Designing a nanobody against a cupin domain

The target was a cupin type-2 domain-containing protein from Rhodospirillales. The site on it brought together the N-terminal segment, a patch of aromatic, aliphatic and acidic side chains, and a loop near the C-terminus.

Target sequence: MVRRHVISQTEHAVVTGWHVLPGQGLEPHRHPEGQDTWVVLAGEADYLMGGGKSRKIKTGDIAIATTGQVHGARNTGTSPFIFVSTVTPADAGVEPGEN

Starting nanobody sequence: QVQLQESGGGLVQAGGSLRLSCAASGGSVRRLSMAWFRQAPGKAREFAAGITGGGGRTDYEDSVKGRFTISRDNAKNTMYLQMNSLKPEDTAVYYCAATDPDTGGGLLLSFQYDYWGKGTQVTVSS

A model of the two together, with the target as the first chain:
């Protein structure tokens, strides 16, 4: 099970730290009223983009899902994948996405 | 800190029924949103059924609608999943999950849940 820790929440943004162990992931999802910026702090994972599309992301990468864009993660590696997510605005909403 | 323990799994023939229980300790689940997720061999963990804090809304994955019923008994600090008309494709480890309500997004995404049980195996034979 992925772990999350809310670092900050204001009307402008929710900043959350995420820990994804090997074999874990975040389901494809989207923010209908905002965007989600990920900054990768450690490890690597498949960044899921919907429609069966993915790309590798790794430590130091920044990935941005703009409004309505499907995004998620799967850690197929052997070490923890750790990132910070900033969702803007805070009431951006969350909906399941198509994989 | 809420701790969750599933029970009621087992082996059942197709067409049969099982009732899963999720007992909570270390805190009240009264205000928590709760759900059942399942993981079949070789597949990702997927949402099966969810119930909001306060019990006003339920939601179900399409393949289980009409067969599965989620419920809660706040006096017993326990959530249930009644599983009827079981099929071989319902074979999975079933996980109970809970989280404080609700920054939006509903019941469906596993990463929104902070508390998890260890799972109980359900096996449906033909």
């Amino acid at each position: 099970m992925v772990r999350r820790h809310v670092i900050s929440q204001t009307e402008h943004a929710v900043v959350t730290g995420w820990h994804v162990l090997p074999g874990q992931g975040l389901e494809p999802h989207r923010h209908p009223e905002g965007q989600d910026t990920w900054v990768v702090l450690a490890g690597e994972a498949d960044y899921l983009m919907g429609g069966g599309k993915s790309r590798k992301i790794k430590t130091g990468d920044i990935a941005i899902a703009t409004t309505g864009q499907v995004h998620g993660a799967r850690n197929t590696g052997t070490s923890p994948f750790i990132f910070v997510s900033t969702v803007t605005p805070a009431d951006a909403g969350v909906e399941p996405g198509e994989n | 800190q809420v701790q969750l323990q599933e029970s009621g799994g087992g082996l059942v023939q197709a067409g049969g029924s099982l009732r899963l229980s999720c007992a909570a300790s270390g805190g009240s689940v009264r205000r928590l949103s709760m759900a059942w997720f399942r993981q079949a061999p070789g597949k990702a963990r997927e949402f099966a059924a969810g119930i909001t804090g306060g019990g006003g809304r339920t939601d179900y994955e399409d393949s289980v609608k009409g067969r599965f019923t989620i419920s809660r008994d706040n006096a017993k600090n326990t959530m249930y999943l009644q599983m009827n008309s079981l099929k071989p494709e319902d074979t999975a480890v079933y996980y109970c999950a809970a989280t404080d309500p609700d920054t939006g997004g509903g019941l469906l995404l596993s990463f929104q849940y902070d508390y998890w049980g260890k799972g109980t195996q359900v096996t449906v034979s033909s």

Nothing was tested at the bench, so all structures and effects on binding described here were computed. Residues are numbered sequentially along each chain, without an antibody numbering scheme.

The starting design, the first baseline, relied mainly on CDR3. Its residues 108 to 111 covered target Trp18, Leu26, Glu27, His29 and Pro96, while its Gln112 and Asp114 engaged target Arg4. The binder's framework residues Arg45 and Trp116 rested against target Met1.

The CDR3 substitutions F111S and Q112N together were predicted to strongly disfavor binding. Binder Phe111 had nestled against target Trp18, Leu26 and His29, and binder Gln112 had made a backbone hydrogen bond to target Arg4. The variant could not be placed reliably on the target. Losing the aromatic ring was a plausible cause, but the two changes were not separated.

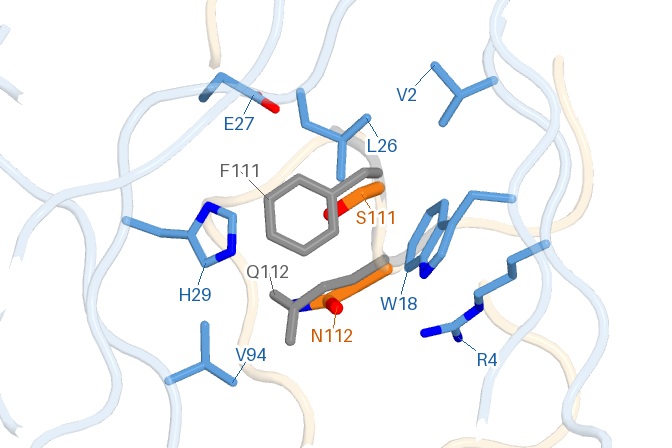
F111S and Q112N laid onto the earlier design's pose near target Arg4, Trp18, Leu26 and His29, with old side chains gray, new ones orange and target residues blue. Here and below, any dashes link polar atoms that lie close in one sampled model; the discussion ignores those that don't recur across predictions.

Per the model, L109F probably lowered affinity a great deal. Binder Leu109 had fitted among target Glu27, His29 and Pro96, whereas phenylalanine gave no dependable binding geometry. Both side chains are hydrophobic, which suggested that the larger, flat ring did not suit the space.

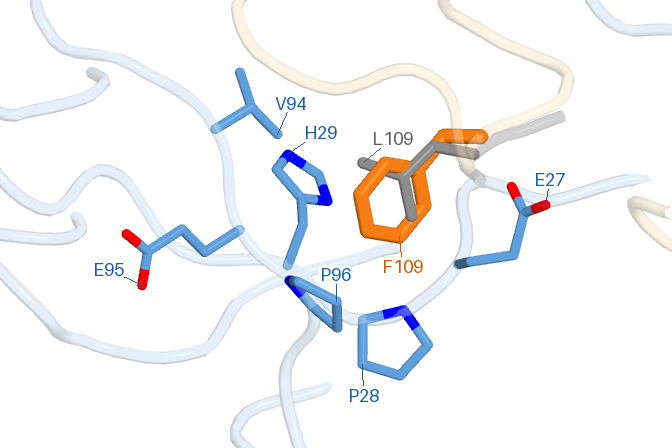
L109F beside target Glu27, His29 and Pro96.

When L108Q was applied, contact with the target was expected to strengthen greatly. Glutamine lay against target Pro96, as leucine had. The gains appeared elsewhere in CDR3: binder Pro101 made a backbone hydrogen bond to target Arg4 and touched target Val6, and binder Thr103 reached target Gln9. A polar residue here may have let the loop settle differently. This variant became the baseline.

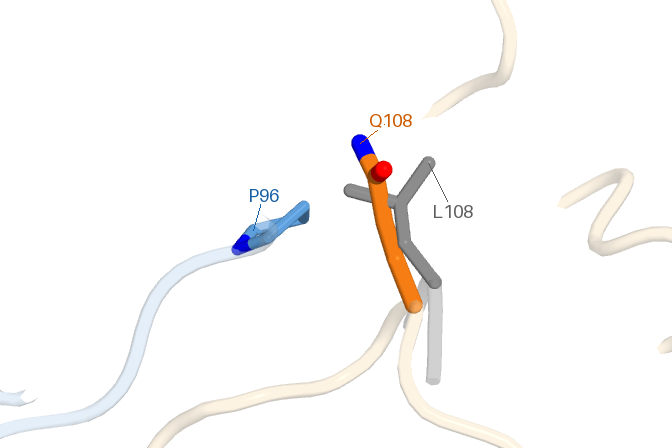
L108Q beside target Pro96.

L109I yielded a binder predicted to grip the target far less firmly than the new baseline. The leucine had contacted target Glu27, His29, Val94 and Pro96, but with its isomer the complex became uncertain. Isoleucine branches closer to the backbone, so shape seemed to matter even at equal size.

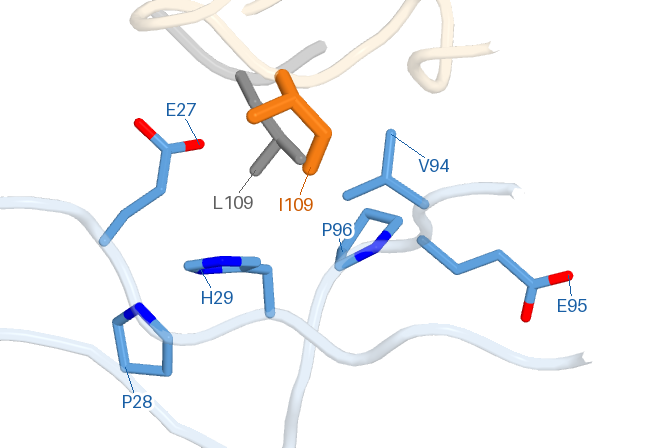
L109I near target Glu27, His29, Val94 and Pro96.

P101Y, in CDR3, was computed to favor binding. Tyrosine kept the contact with target Val6 but gave up proline's backbone hydrogen bond to target Arg4. Binder Thr103 lost its own hydrogen bond to that arginine and its contact with target Gln9, while binder Thr99 gained a hydrogen bond to the arginine. A broad ring against valine, or a backbone freed from proline, may have outweighed the losses. P101Y joined L108Q in the baseline.

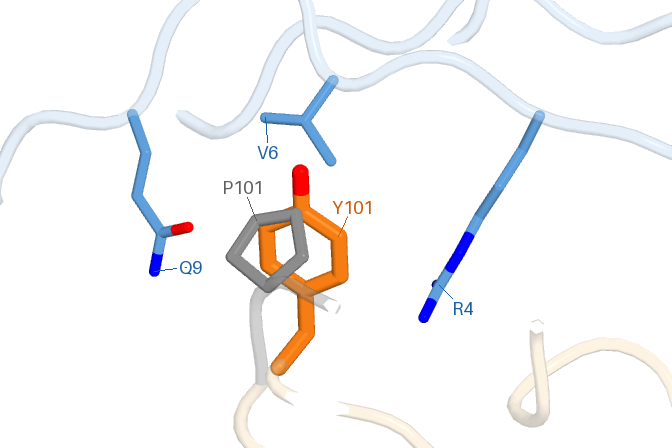
P101Y with target Arg4, Val6 and Gln9.

According to the model, S110R probably cut affinity sharply. Binder Ser110 had hydrogen-bonded to target Glu27 through both backbone and side chain. Arginine kept the backbone bond and formed a salt bridge with the glutamate, but the binder shifted and its Arg45 left target Met1. Although binder Tyr101 also gained contact with target Arg4, matching the charge apparently did not repay the cost of fitting a long side chain.

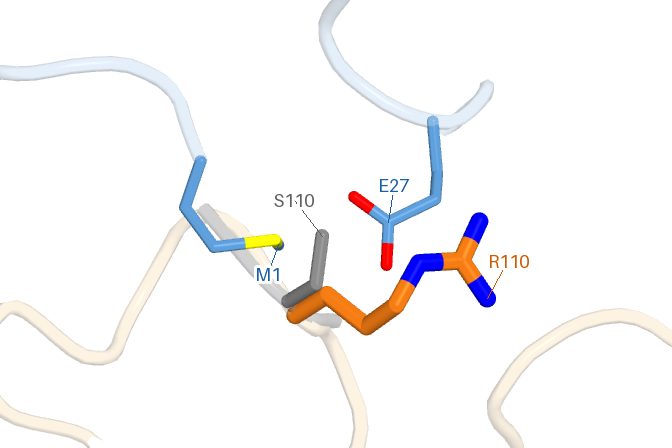
S110R with target Met1 and Glu27.

With T103I and Q112M applied, binding was expected to persist about unchanged. Binder residue 103 only grazed target Val94 before and after. Binder Met112 retained the backbone hydrogen bond to target Arg4 and added nonpolar contact with Val94, and binder Phe111 reached target Glu27. These additions brought no net benefit, and the pair was not kept.

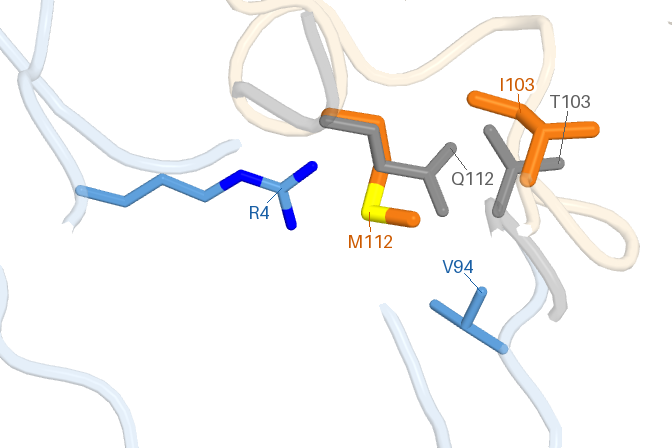
Q112M and T103I with target Arg4 and Val94.

G105W with F111I gave a much weaker modelled grip than the baseline. Binder Gly105 had just brushed target Val94, and binder Phe111 had covered the patch around target Trp18. No trustworthy arrangement emerged for the variant. Added bulk in the loop, loss of the ring, or both could have been responsible.

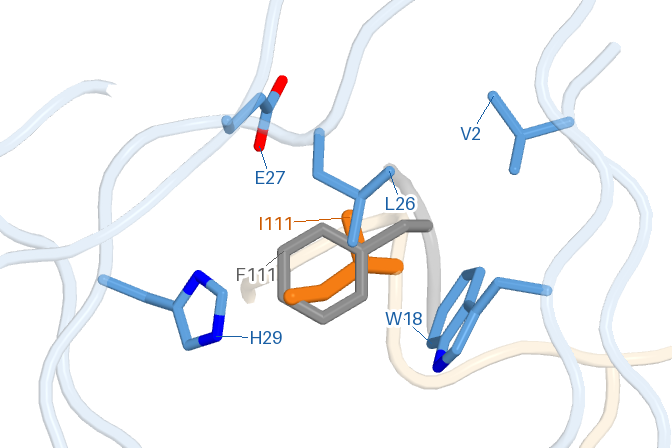
F111I near target Trp18, Leu26 and His29.

L109Q was predicted to weigh heavily against binding. Leucine had lain against target His29 and Pro96, and glutamine left the binder's placement unresolved. Since aromatic, beta-branched and polar replacements had all fared badly, this spot appeared to need both the shape and the nonpolar character of leucine.

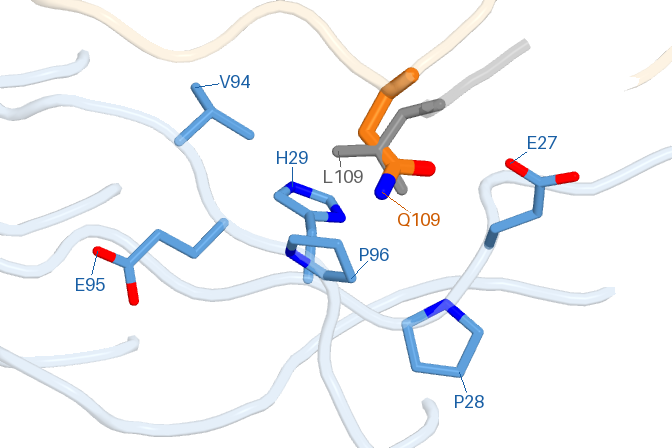
L109Q near target His29, Val94 and Pro96.

By the model's estimate, T103I alone probably lowered affinity. Threonine's marginal contact with target Val94 disappeared. Binder Tyr101 replaced Thr99 as a hydrogen-bond partner of target Arg4, and binder Arg45 lost target Met1. The penalty therefore seemed indirect, perhaps arising from a rearranged loop.

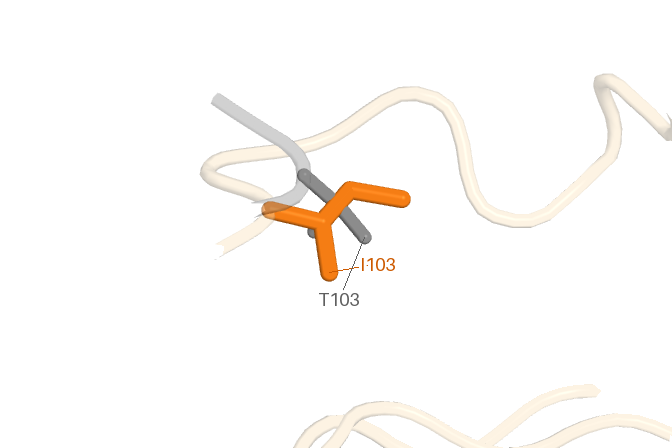
T103I, with no target residue near enough to draw.

When S33N was introduced in CDR1, binding was expected to weaken markedly. Neither serine nor asparagine made a lasting contact with the target, so the contacts did not explain the result.

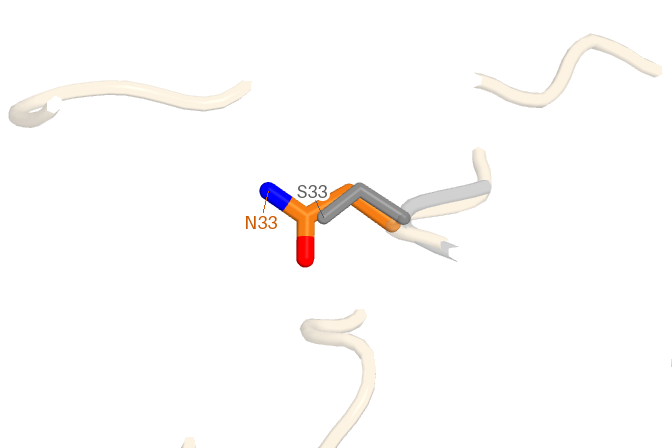
S33N, with no target residue within drawing distance.

G104W and S110N produced a binder computed to hold the target far less firmly than the baseline. Where glycine had skimmed target Gly93 and Val94, tryptophan lay against target Ala90 and Asp91 and hydrogen-bonded to the Ala90 backbone. Binder Asn110 touched target Met1 and Glu27 and kept the backbone bond to Glu27, but lacked serine's side-chain bond. Either substitution could have done the harm, and the added contacts did not prevent it.

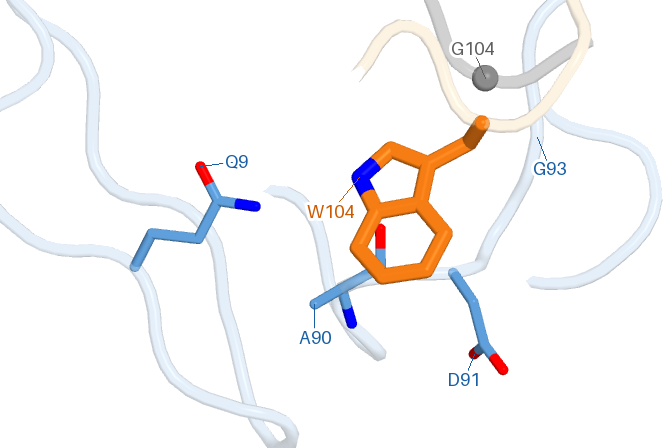
G104W with target Gln9, Ala90, Asp91 and Gly93.

G55S in CDR2, combined with T103I, had a roughly neutral predicted influence on binding. Neither new side chain engaged the target steadily, although binder Tyr101 gained contact with target Arg4. Because T103I alone had been unfavorable, G55S may have compensated, by a route the contacts did not reveal. The baseline was unchanged.

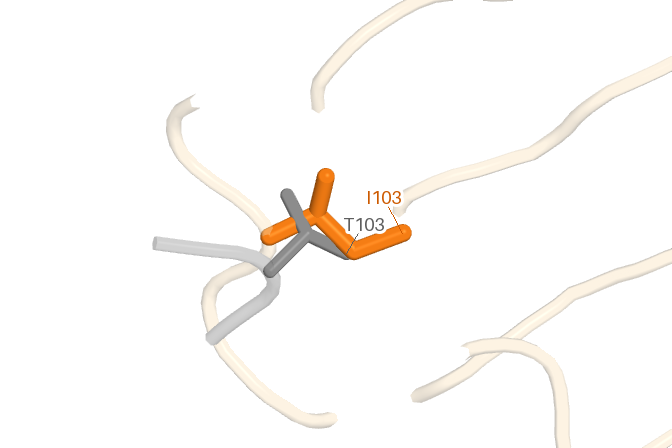
T103I in the variant also carrying G55S, with no target residue close enough to show.

Per the model, G55S with Q112M probably boosted affinity. Binder Met112 again preserved the backbone bond to target Arg4 and leaned on target Val94, a suitable partner for its flexible, nonpolar side chain. Binder Phe111 gained target Glu27, binder Gln108 left target Pro96, and binder Ser55 made no persistent contact. Neither substitution was tried alone, so the credit belonged to the pair, and both entered the baseline.

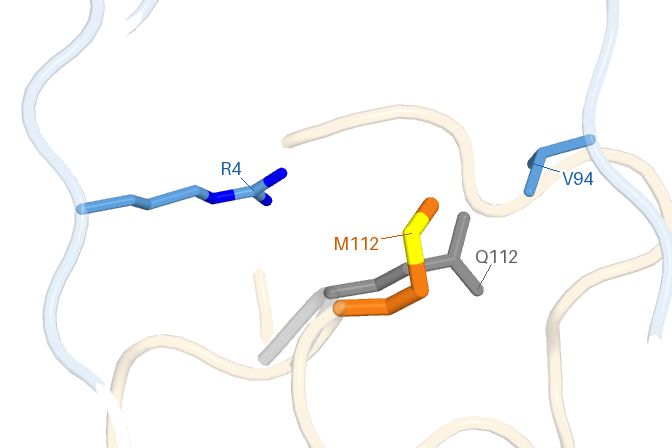
Q112M with target Arg4 and Val94.

Once F111I and D114E were applied, contact with the target was expected to weaken greatly. Binder Ile111 still met target Trp18, Leu26 and His29 but not Glu27, and binder Glu114 preserved the salt bridge with target Arg4. Binder Thr99 lost its bond to that arginine, and a backbone bond with target Val94 moved from binder Gly105 to Gly104. A poorer fit of either side chain might have disturbed the loop.

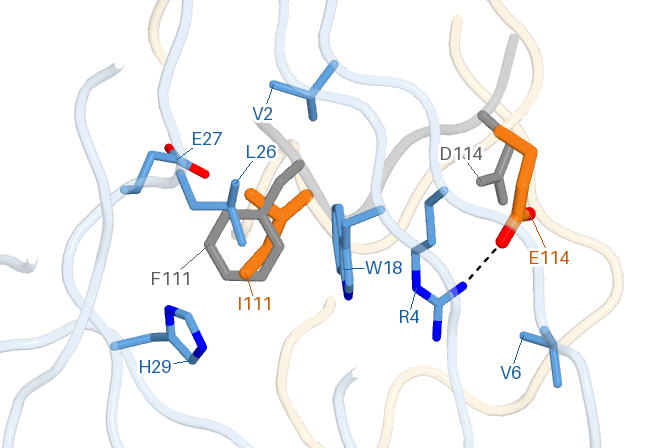
F111I and D114E with target Arg4, Trp18, Leu26, Glu27 and His29.

G106A yielded a binder predicted to grip less firmly than the baseline. Binder Gly105 and Gly106 had both formed backbone-to-backbone hydrogen bonds with target Val94. Alanine touched the valine, but those bonds vanished, as did the one from binder Thr99 to target Arg4. The loop probably needed a conformation that glycine adopts more easily.

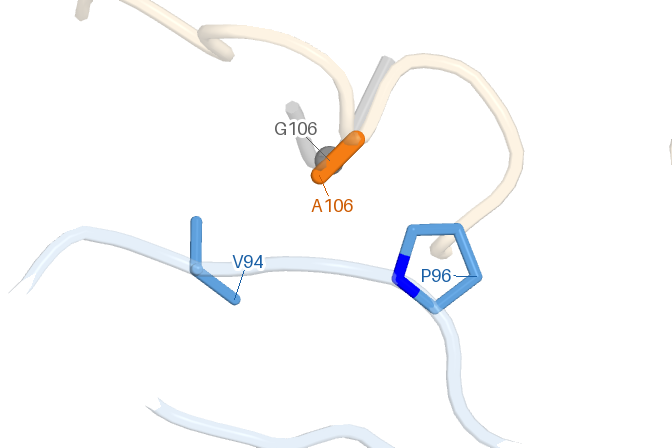
G106A beside target Val94 and Pro96.

S110Y was computed to strongly disfavor binding. Tyrosine reached target Met1 and kept the backbone bond to target Glu27, but serine's side-chain bond was lost. As with arginine and asparagine, a larger residue seemed unable to stand in for a hydroxyl held close to the backbone.

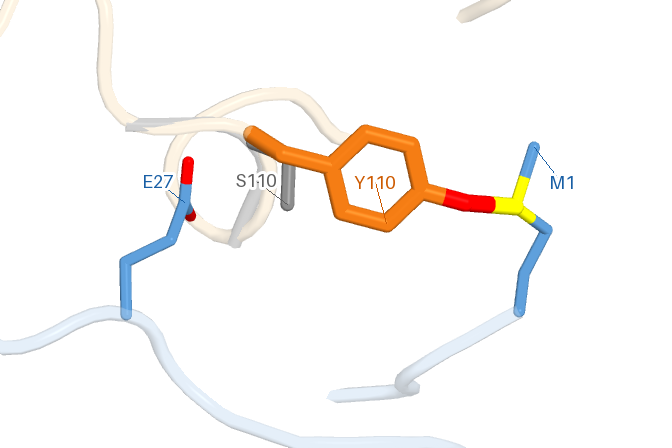
S110Y with target Met1 and Glu27.

In the model, G106L with F111L probably reduced affinity severely. The binder's glycine had bonded to the backbone of target Val94, and its phenylalanine had spanned target Trp18, Leu26, Glu27 and His29. The variant found no well-defined position, and the blame could not be assigned to one substitution.

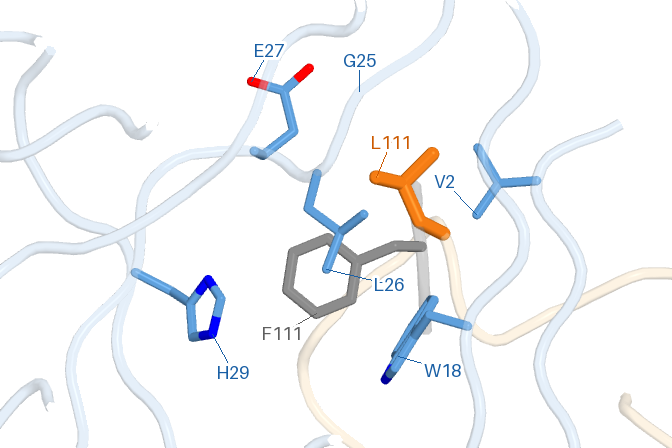
F111L near target Trp18, Leu26, Glu27 and His29.

When D114M was applied, binding was expected to weaken. Binder Asp114 had formed a salt bridge with target Arg4, whereas neutral methionine found no stable partner. Binder Thr99 and Met112 also lost their hydrogen bonds to the arginine, suggesting that the aspartate had held it in position for them.

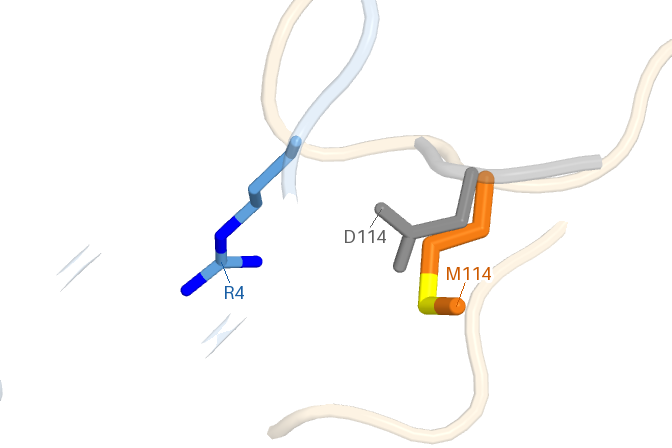
D114M with target Arg4.

The best design overall carried G55S, P101Y, L108Q and Q112M. It was predicted to bind far better than the starting nanobody, and its interface was modelled with confidence.

Final sequence: QVQLQESGGGLVQAGGSLRLSCAASGGSVRRLSMAWFRQAPGKAREFAAGITGGSGRTDYEDSVKGRFTISRDNAKNTMYLQMNSLKPEDTAVYYCAATDYDTGGGLQLSFMYDYWGKGTQVTVSS

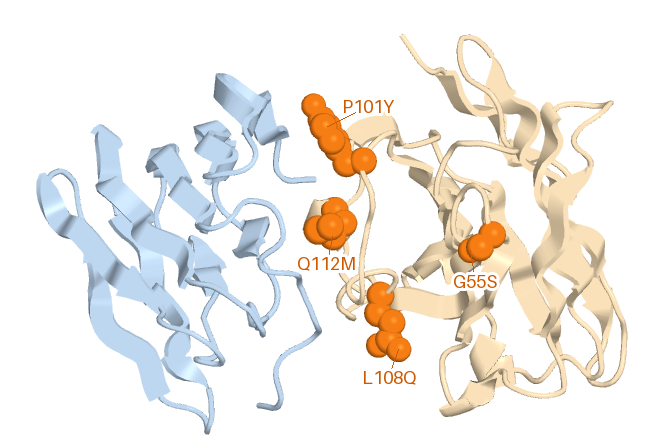
The whole final complex, with the target pale blue, the binder pale orange and the side chains changed by G55S, P101Y, L108Q and Q112M as orange spheres.

Taken together, the predictions favored a binder with a closely fitted CDR3 core: Leu109 against target His29 and Pro96, a small Ser110 hydrogen-bonded to target Glu27, and an aromatic Phe111 over target Trp18 and Leu26, although Phe111 was only ever changed alongside another residue. Target Arg4 was best served by the binder's acidic Asp114, supported by its Thr99 and the backbone of residue 112. Target Val94 paired with the backbone of binder Gly105 and Gly106, and target Met1 lay against binder Arg45 and Trp116.

Around that core, the predictions favored a polar glutamine at binder position 108, tyrosine at 101 against target Val6, and methionine at 112 against target Val94 together with serine at 55. They argued against replacing the binder's Leu109, enlarging its Ser110 or Gly106, removing the charge at 114, and assuming that positions with little or no target contact, such as its Ser33 and Thr103, were free to change.